The starting design is an 88-residue helical minibinder set against a bacterial DUF1905 domain-containing protein.

Target: MEWTWVGEIVEWRGPSPHHFVMTPDFVSLALREISPALTYGWGAIPVEVVLGATTFTTSLFPRGHDYAVPLKLAVRSAEGVSLGDRVHIAIRVRT

Starting design: MSALDRAAEYLKRARFEALEERARTERDRRLVRRMKVLIREMVRKVEEIEDPREKAIQVMLMRLQLEDVRAGMDLEAILEQLERGANQ

Computed backbone of the complex, before any changes:
């Protein structure tokens, strides 16, 4: 179960802000249909992410009707990307 | 104690030894001291969240941010990120 899209890097506001790319509608719909089988506790979905030349693992975080793909600083630095940039991103659900 | 409660407790006691070892200048030492203050305030604000679902999310976001801090790869970028959280 893999998806690829172009998304904008945005920020999740709060006491612990972080950078994310949001899932587009077709990915969000697909993830919601399978999420009861793939999540733990509070709705996080474990994934492998490919951003440019960098591959990393993380969990998707539910946000509204969509999911947020967190982008840690090390990944953003390696790819030279910043808030507001549009990036090609791929995710694969880990089981 | 839940896994989220244990994670929050661990993050309250986060160690900064690697950051202090990397601080070679007075400027870097000031940055690290400011980061410690901001991290403690972040933990306090997250602990004050009453909604269990929102708290769990913020704990996980906090963990992600602290991974960047432990890596210590861009002290000014890390500090800017922490400052944005403190202003919210």
């Amino acid at each position: 179960m893999e998806w690829t899209w172009v998304g904008e890097i945005v920020e999740w506001r709060g006491p612990s802000p972080h950078h994310f790319v949001m899932t587009p509608d077709f990915v969000s719909l697909a993830l919601r249909e399978i999420s009861p089988a793939l999540t733990y506790g509070w709705g996080a979905i474990p994934v492998e992410v490919v951003l440019g030349a960098t591959t990393f693992t993380t969990s998707l975080f539910p946000r509204g009707h969509d999911y947020a793909v967190p982008l840690k600083l090390a990944v953003r630095s390696a790819e030279g990307v910043s808030l507001g940039d549009r990036v090609h991103i791929a995710i694969r659900v880990r089981t | 104690m839940s896994a989220l409660d244990r994670a929050a407790e661990y993050l309250k006691r986060a160690r900064f030894e690697a950051l202090e070892e990397r601080a070679r200048t007075e400027r870097d030492r000031r940055l690290v001291r400011r980061m410690k203050v901001l991290i403690r305030e972040m933990v306090r604000k997250v602990e004050e969240i009453e909604d269990p679902r929102e708290k769990a999310i913020q704990v996980m976001l906090m963990r992600l941010q602290l991974e960047d801090v432990r890596a210590g790869m861009d002290l000014e970028a890390i500090l800017e990120q922490l400052e944005r959280g403190a202003n919210q």

The binder's helix 3 lies across the target's Trp12, His18, Trp42 and Phe61 and reaches its Leu73. Helix 2 and the binder's tail flank the target loop running from Trp12 to His18. All structures and outcomes here are computed, with no assay behind them. Each design modifies the baseline, the best design so far. Changed residues are always the binder's, and the partners they touch are the target's.

Problem: Glu67 in helix 3 grazes Lys72, while Gln88 in the tail rests on Arg13 and hydrogen-bonds to Gly14's backbone. Would one expect Glu67Gln with Gln88Tyr to bind less well than the baseline?

Solution: Yes, weaker binding is predicted. No reliable pose emerges, so neither the lost charge nor the bulkier tail can be singled out.

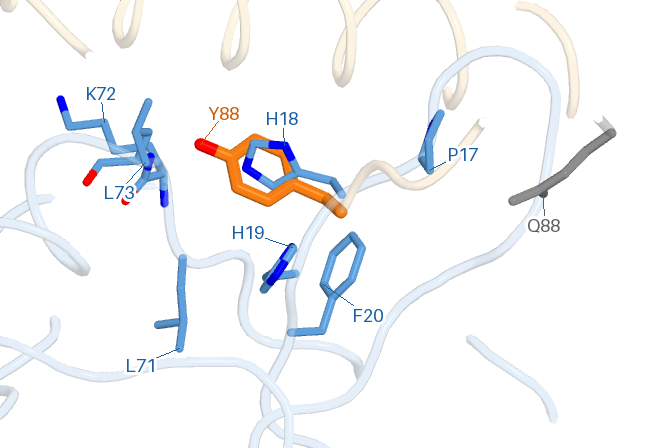
Gln88Tyr, overlaid on the earlier pose, with target His18, Phe20 and Leu73; old side chains are gray, new ones orange and target residues blue. Here and below, any dashes link polar atoms that lie close in one sampled model; the text counts only contacts that most of the models share.

Problem: In helix 3, Arg53 brushes Trp42 and Pro62, and Gln58 lies on Pro15 and hydrogen-bonds to Ser16's backbone. Is predicted binding preserved with Arg53Met and Gln58Asp?

Solution: Yes, predicted binding is essentially preserved, and the baseline stays. Met53 leans on Trp42 and Asp58 hydrogen-bonds to Trp12, but binder Gln88 loses its bond to Gly14. Gains and losses may cancel.

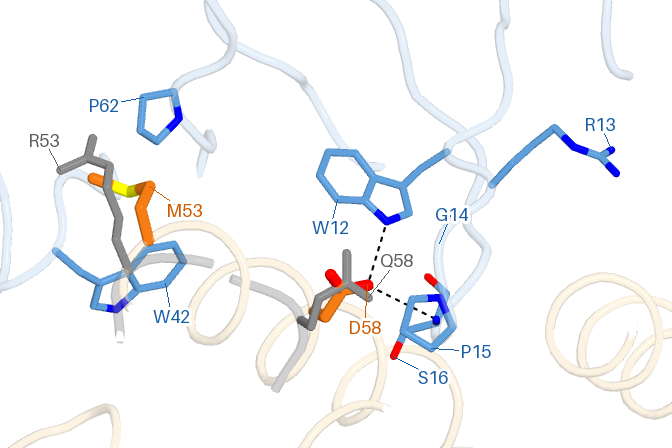
Gln58Asp and Arg53Met with target Trp12, Pro15, Ser16, Trp42 and Pro62.

Problem: Gln58 sits against Pro15 and Ser16, while Asp74, in the loop before helix 4, has no lasting partner. What do Gln58Asp and Asp74Pro do to modelled binding?

Solution: They greatly enhance predicted binding, and both enter the baseline. Asp58 hydrogen-bonds to Ser16's side chain and backbone, and binder Leu61 gains Ser16 and His18. Pro74 stays clear of the target but may stiffen its own loop. Since Asp58 brought no gain alongside Met53, it cannot simply take the credit.

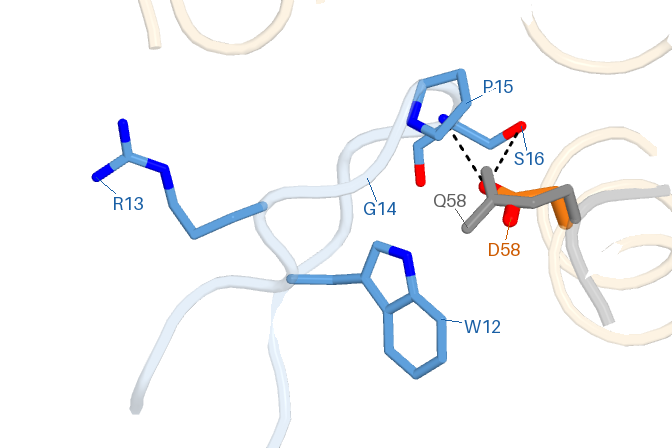
Gln58Asp with target Trp12, Pro15 and Ser16.

Problem: Lys45 in helix 2 rests on Pro15. Asp68 in helix 3 touches Lys72 and hydrogen-bonds to the backbone of Leu73 and Ala74. Is Lys45Arg with Asp68Val expected to bind less well than the baseline?

Solution: Yes, much weaker binding is predicted, with no dependable pose. Valine cannot replace a carboxylate's bonds to backbone amides, a plausible cause, though Arg45 may contribute.

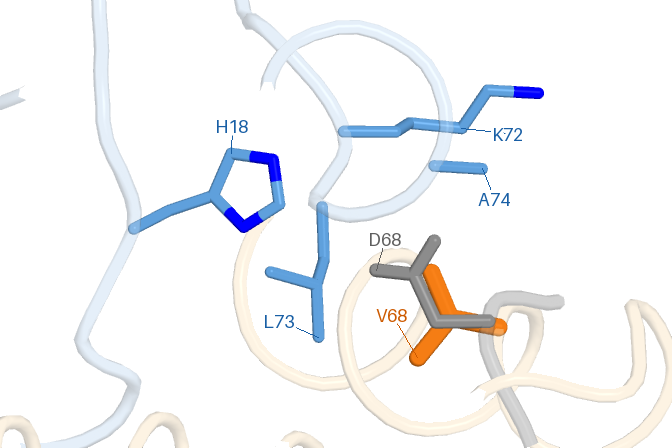
Asp68Val, overlaid on the earlier pose, with target Lys72, Leu73 and Ala74.

Problem: Arg53 skims Trp42, and Gln65, further along helix 3, hydrogen-bonds to Pro17's backbone. Does computed binding survive Arg53Met and Gln65Met?

Solution: It is predicted to survive and improve, so both are kept. Met53 meets Pro62, and Met65 lies over Ser16 and Pro17, a surface that may suit a flexible, nonpolar chain. Binder Gln81 takes up a bond to Pro17's backbone, perhaps replacing the lost one.

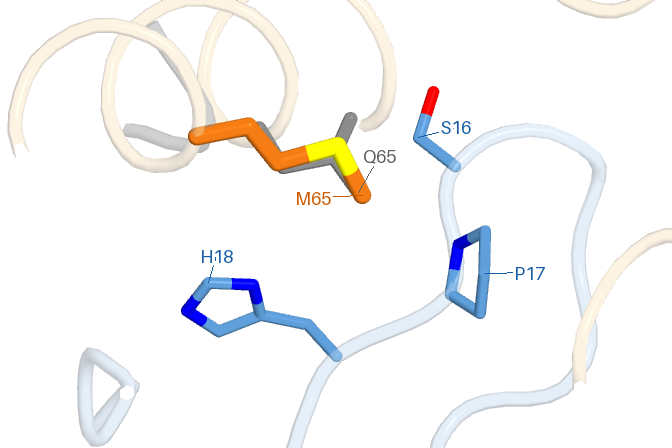
Gln65Met with target Ser16, Pro17 and His18.

Problem: Asp58 grips Ser16, and Leu61, midway along helix 3, nestles among Trp12, Ser16, His18 and Phe20. How do Asp58Tyr and Leu61Asn affect modelled binding?

Solution: They impair predicted binding. Tyr58 reaches Trp12 and Gly14, but of its bonds to Ser16 only the one from its own backbone remains. Asn61 bonds to Ser16's backbone yet leaves Trp12 and Phe20. A polar amide probably suits this aromatic hollow poorly, although either change could be costly.

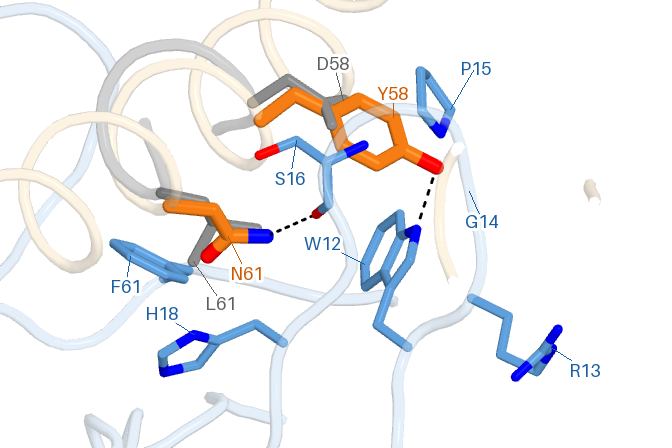
Asp58Tyr and Leu61Asn with target Trp12, Ser16, His18 and Phe61.

Problem: Met65 covers Ser16 and Pro17, and Gln81 in helix 4 hydrogen-bonds to His18 and Pro17's backbone. Is weaker binding predicted for Met65Thr with Gln81Ser?

Solution: Yes, predicted binding drops. Thr65 only grazes His18, and Ser81 has no stable partner. Both seem too short to reach the loop properly.

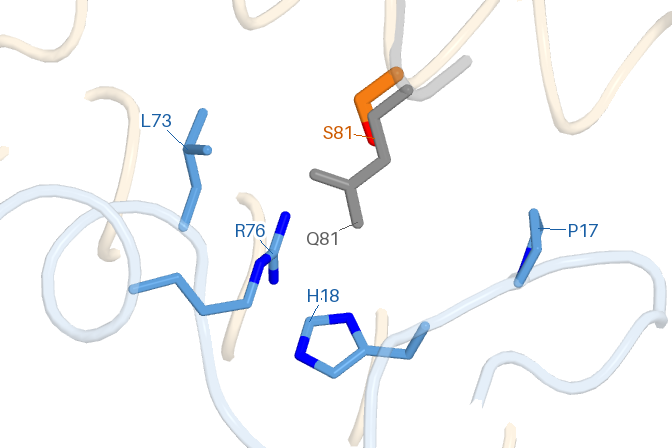
Gln81Ser with target Pro17, His18 and Arg76.

Problem: Leu61 contacts Trp12, Ser16, His18 and Phe20, while Glu67 now forms a salt bridge with Lys72. Is computed binding preserved with Leu61Met and Glu67Arg?

Solution: No, predicted binding falls sharply, and the pose is uncertain. Arginine would set a positive charge against Lys72, and methionine may fill the hollow differently; their shares cannot be separated.

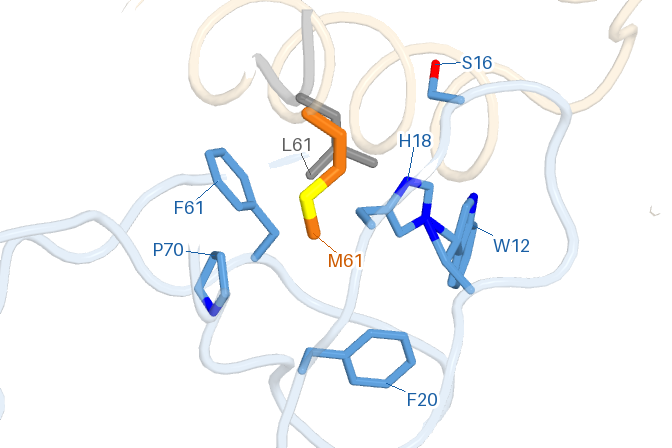
Leu61Met with target Trp12, His18, Phe20 and Phe61.

Problem: Met60 in helix 3 lies against Trp42 and Phe61, and Ile78 in helix 4 just reaches Leu73. What do Met60Leu and Ile78Ala do to modelled binding?

Solution: They severely impair predicted binding, leaving no trustworthy pose. Branched leucine may fit the aromatic rings less well, or alanine may loosen the binder's own packing, but there are no contacts to judge by.

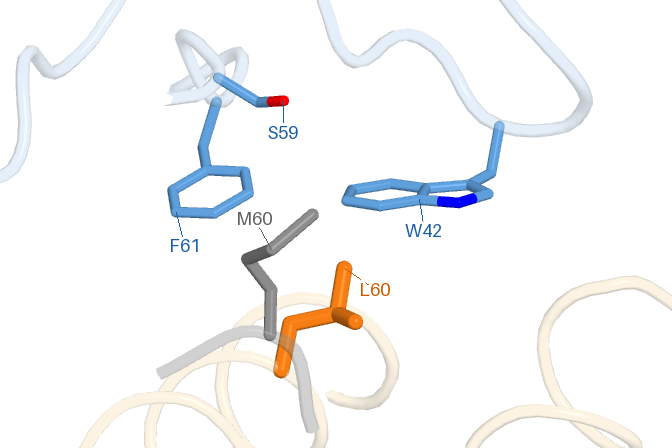
Met60Leu with target Trp42, Ser59 and Phe61.

Problem: Lys45 leans on Pro15, and Leu61 extends to Trp12 and Phe20. Would one expect Lys45Asp with Leu61Val to fall below the baseline?

Solution: Yes, far weaker binding is expected. Asp45 still touches Pro15, but Val61 keeps only Ser16 and His18, and binder Leu64 and Glu67 stop packing against Lys72. Valine probably underfills the hollow, though the charge reversal may also matter.

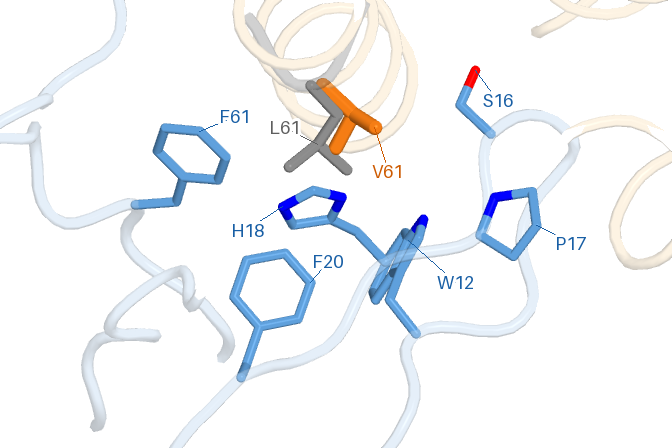
Leu61Val with target Trp12, Ser16, His18 and Phe20.

Problem: Asp58 bonds to Ser16, and Leu64 in helix 3 spans His18, Pro70 and Lys72. Does computed binding hold with Asp58His and Leu64Val?

Solution: No, it is reduced in the prediction. His58 keeps the Ser16 bonds and adds Trp12 and Gly14, whereas Val64 loses Pro70 and binder Glu67 stops packing against Lys72. The shorter residue at 64 is a likely cause, but losing the charge at 58 could contribute.

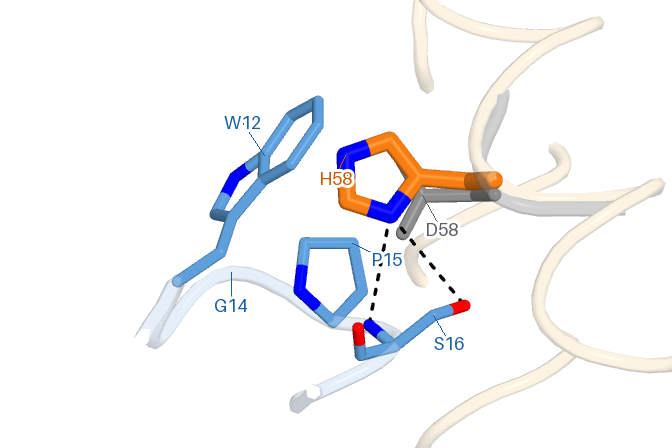
Asp58His with target Trp12, Gly14, Pro15 and Ser16.

Problem: Met65 rests on Ser16 and Pro17, and Glu67 pairs with Lys72. What happens to predicted binding with Met65Leu and Glu67Gln?

Solution: Modelled binding is greatly impaired. Leu65 lifts away from the target, and Gln67 offers Lys72 a hydrogen bond in place of the salt bridge. Every design so far that removes this negative charge does worse, suggesting it matters, though it is never changed alone.

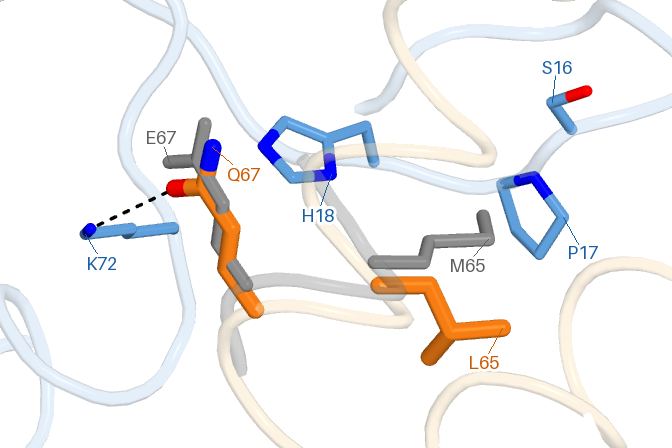
Glu67Gln and Met65Leu with target Ser16, Pro17 and Lys72.

Problem: Arg15 in helix 1 has no regular partner, Asp58 holds Pro15 and Ser16, and Ile78 brushes Leu73. Are Arg15Met, Asp58Glu and Ile78Leu together expected to bind less well than the baseline?

Solution: No, better binding is predicted, and all three are carried forward. Glu58 keeps the Ser16 bonds, hydrogen-bonds to Trp12 and lies along Gly14. Met15 makes no contact, and Leu78 still only brushes Leu73. The longer acid's reach is the most visible explanation, though it is not tested separately.

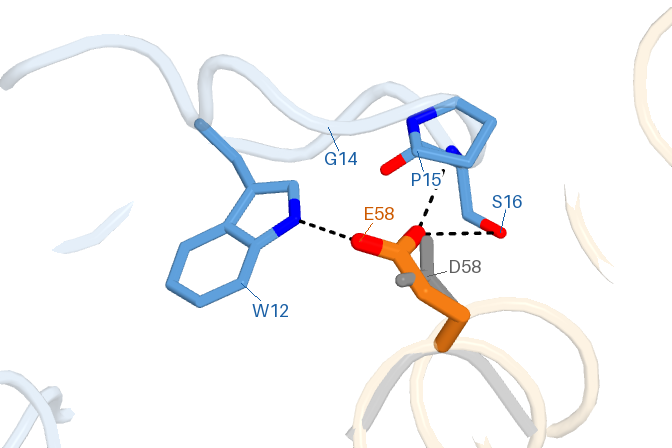
Asp58Glu with target Trp12, Gly14, Pro15 and Ser16.

Problem: Phe16 in helix 1 makes no lasting contact, and Met53 now only skims Trp42 and Pro62. Is predicted binding preserved with Phe16Ile and Met53Arg?

Solution: Yes, it is computed to be about the same, so the baseline stands. Ile16 stays off the target, and Arg53 rests on Trp42. Position 53 appears tolerant, which suggests that Met65 supplied more of their earlier joint gain.

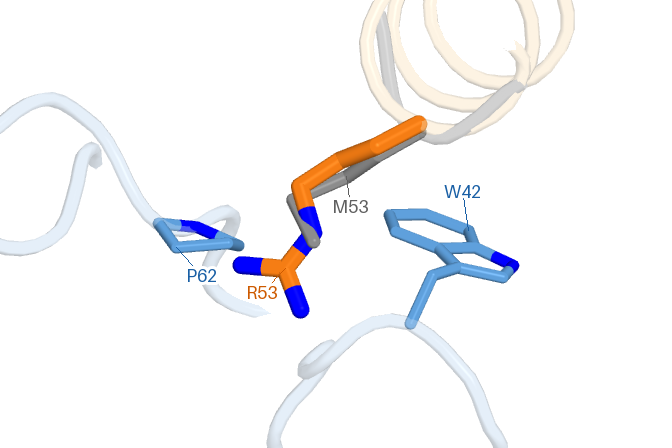
Met53Arg with target Trp42 and Pro62.

Problem: Met65 sits on Pro17, and Ala77 in helix 4 grazes Leu73. What do Met65Leu and Ala77Leu do to modelled binding?

Solution: They leave predicted binding essentially unchanged and are not kept. Leu65 again loses touch with the target, and Leu77 gains no real hold on Leu73. The Pro17 contact seems dispensable here, pointing to Glu67Gln in the earlier steep drop, although the baselines differ.

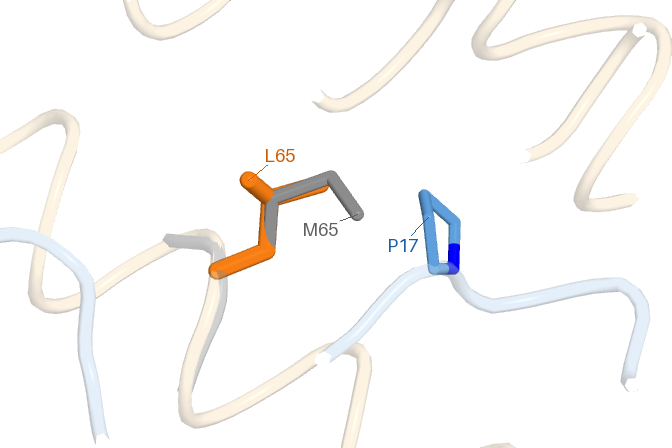
Met65Leu with target Pro17.

Problem: Met42 in helix 2 touches Ser16, while Gln88 hydrogen-bonds to Glu11 and rests on Arg13. Is weaker binding expected from Met42Glu with Gln88Asp?

Solution: Yes, weaker binding is predicted. Glu42 gains Pro15 and a bond to Ser16, but Asp88 loses Glu11 and scarcely reaches Arg13, and binder Glu58 slips off Gly14. The new acids may be repelled, Asp88 by the target's Glu11 and Glu42 by the binder's own Glu58.

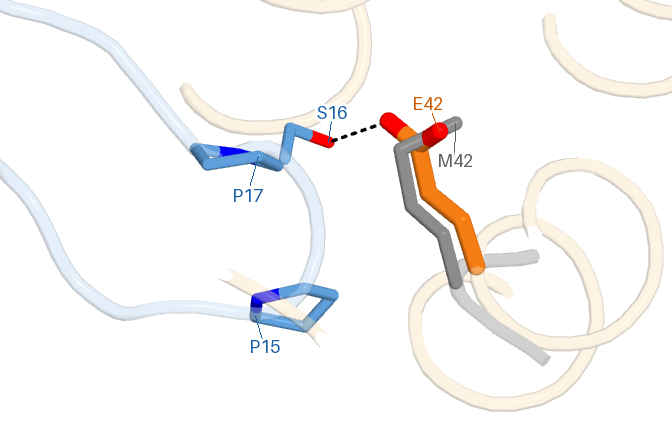
Met42Glu with target Pro15, Ser16 and Pro17.

Problem: Glu58 stretches across Trp12, Gly14, Pro15 and Ser16, and Ala77 lightly touches Leu73. Is computed binding preserved with Glu58Asp and Ala77Lys?

Solution: No, predicted binding is greatly reduced. Asp58 loses Trp12, Gly14 and the bond to Ser16's backbone, binder Leu61 leaves His18, and Lys77 finds no partner. Shorter reach probably hurts, but aspartate served earlier baselines well, so a lysine near the target's basic Lys72 and Arg76 may add to the loss.

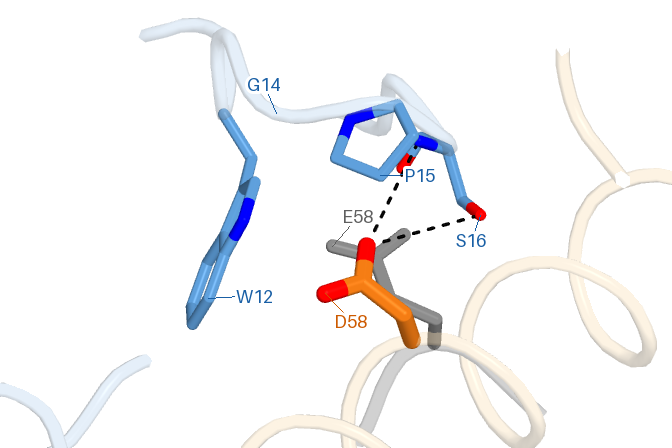
Glu58Asp with target Trp12, Gly14, Pro15 and Ser16.

The best design overall carries Arg15Met, Arg53Met, Gln58Glu, Gln65Met, Asp74Pro and Ile78Leu. It has a confidently modelled interface and is predicted to bind far better than the start.

Final design: MSALDRAAEYLKRAMFEALEERARTERDRRLVRRMKVLIREMVRKVEEIEDPMEKAIEVMLMRLMLEDVRAGMPLEALLEQLERGANQ

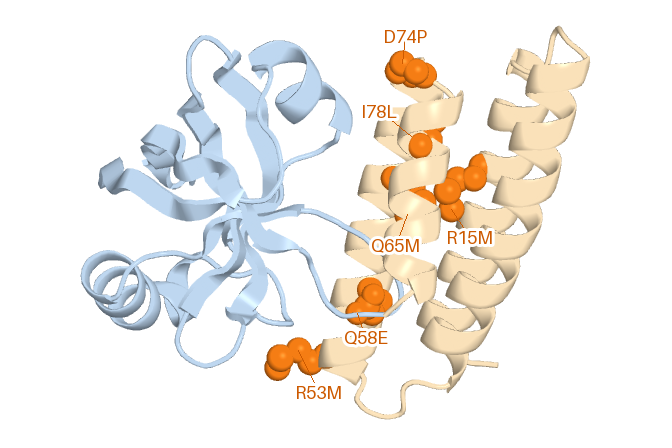
The whole final complex, with the target pale blue, the binder pale orange and side chains that differ from the start as orange spheres.

What does this target want from a binder? Since changes always come in groups, each preference is an inference. The predictions favor an interface carried by helix 3, with glutamate at 58 reaching both Trp12 and Ser16 of the target. They favor leucine at 61 among the target's aromatic rings, leucine at 64 over His18 and Pro70, and methionine at 60 against Trp42. Acids suit the helix's far end, with Glu67 pairing with the target's Lys72 and Asp68 bonding to the backbone of its Leu73 and Ala74.

Around this core, the predictions favor glutamines at binder positions 81 and 88, long enough to reach the target's Pro17 and Glu11, and retain proline in the loop at 74. Position 53 accepts arginine or methionine, and 65 can accept leucine as well as methionine. The predictions disfavor shortening the nonpolar side chains at 61 and 64, putting rings at 58, removing the charges at 67 and 68, and adding positive charge near the target's Lys72.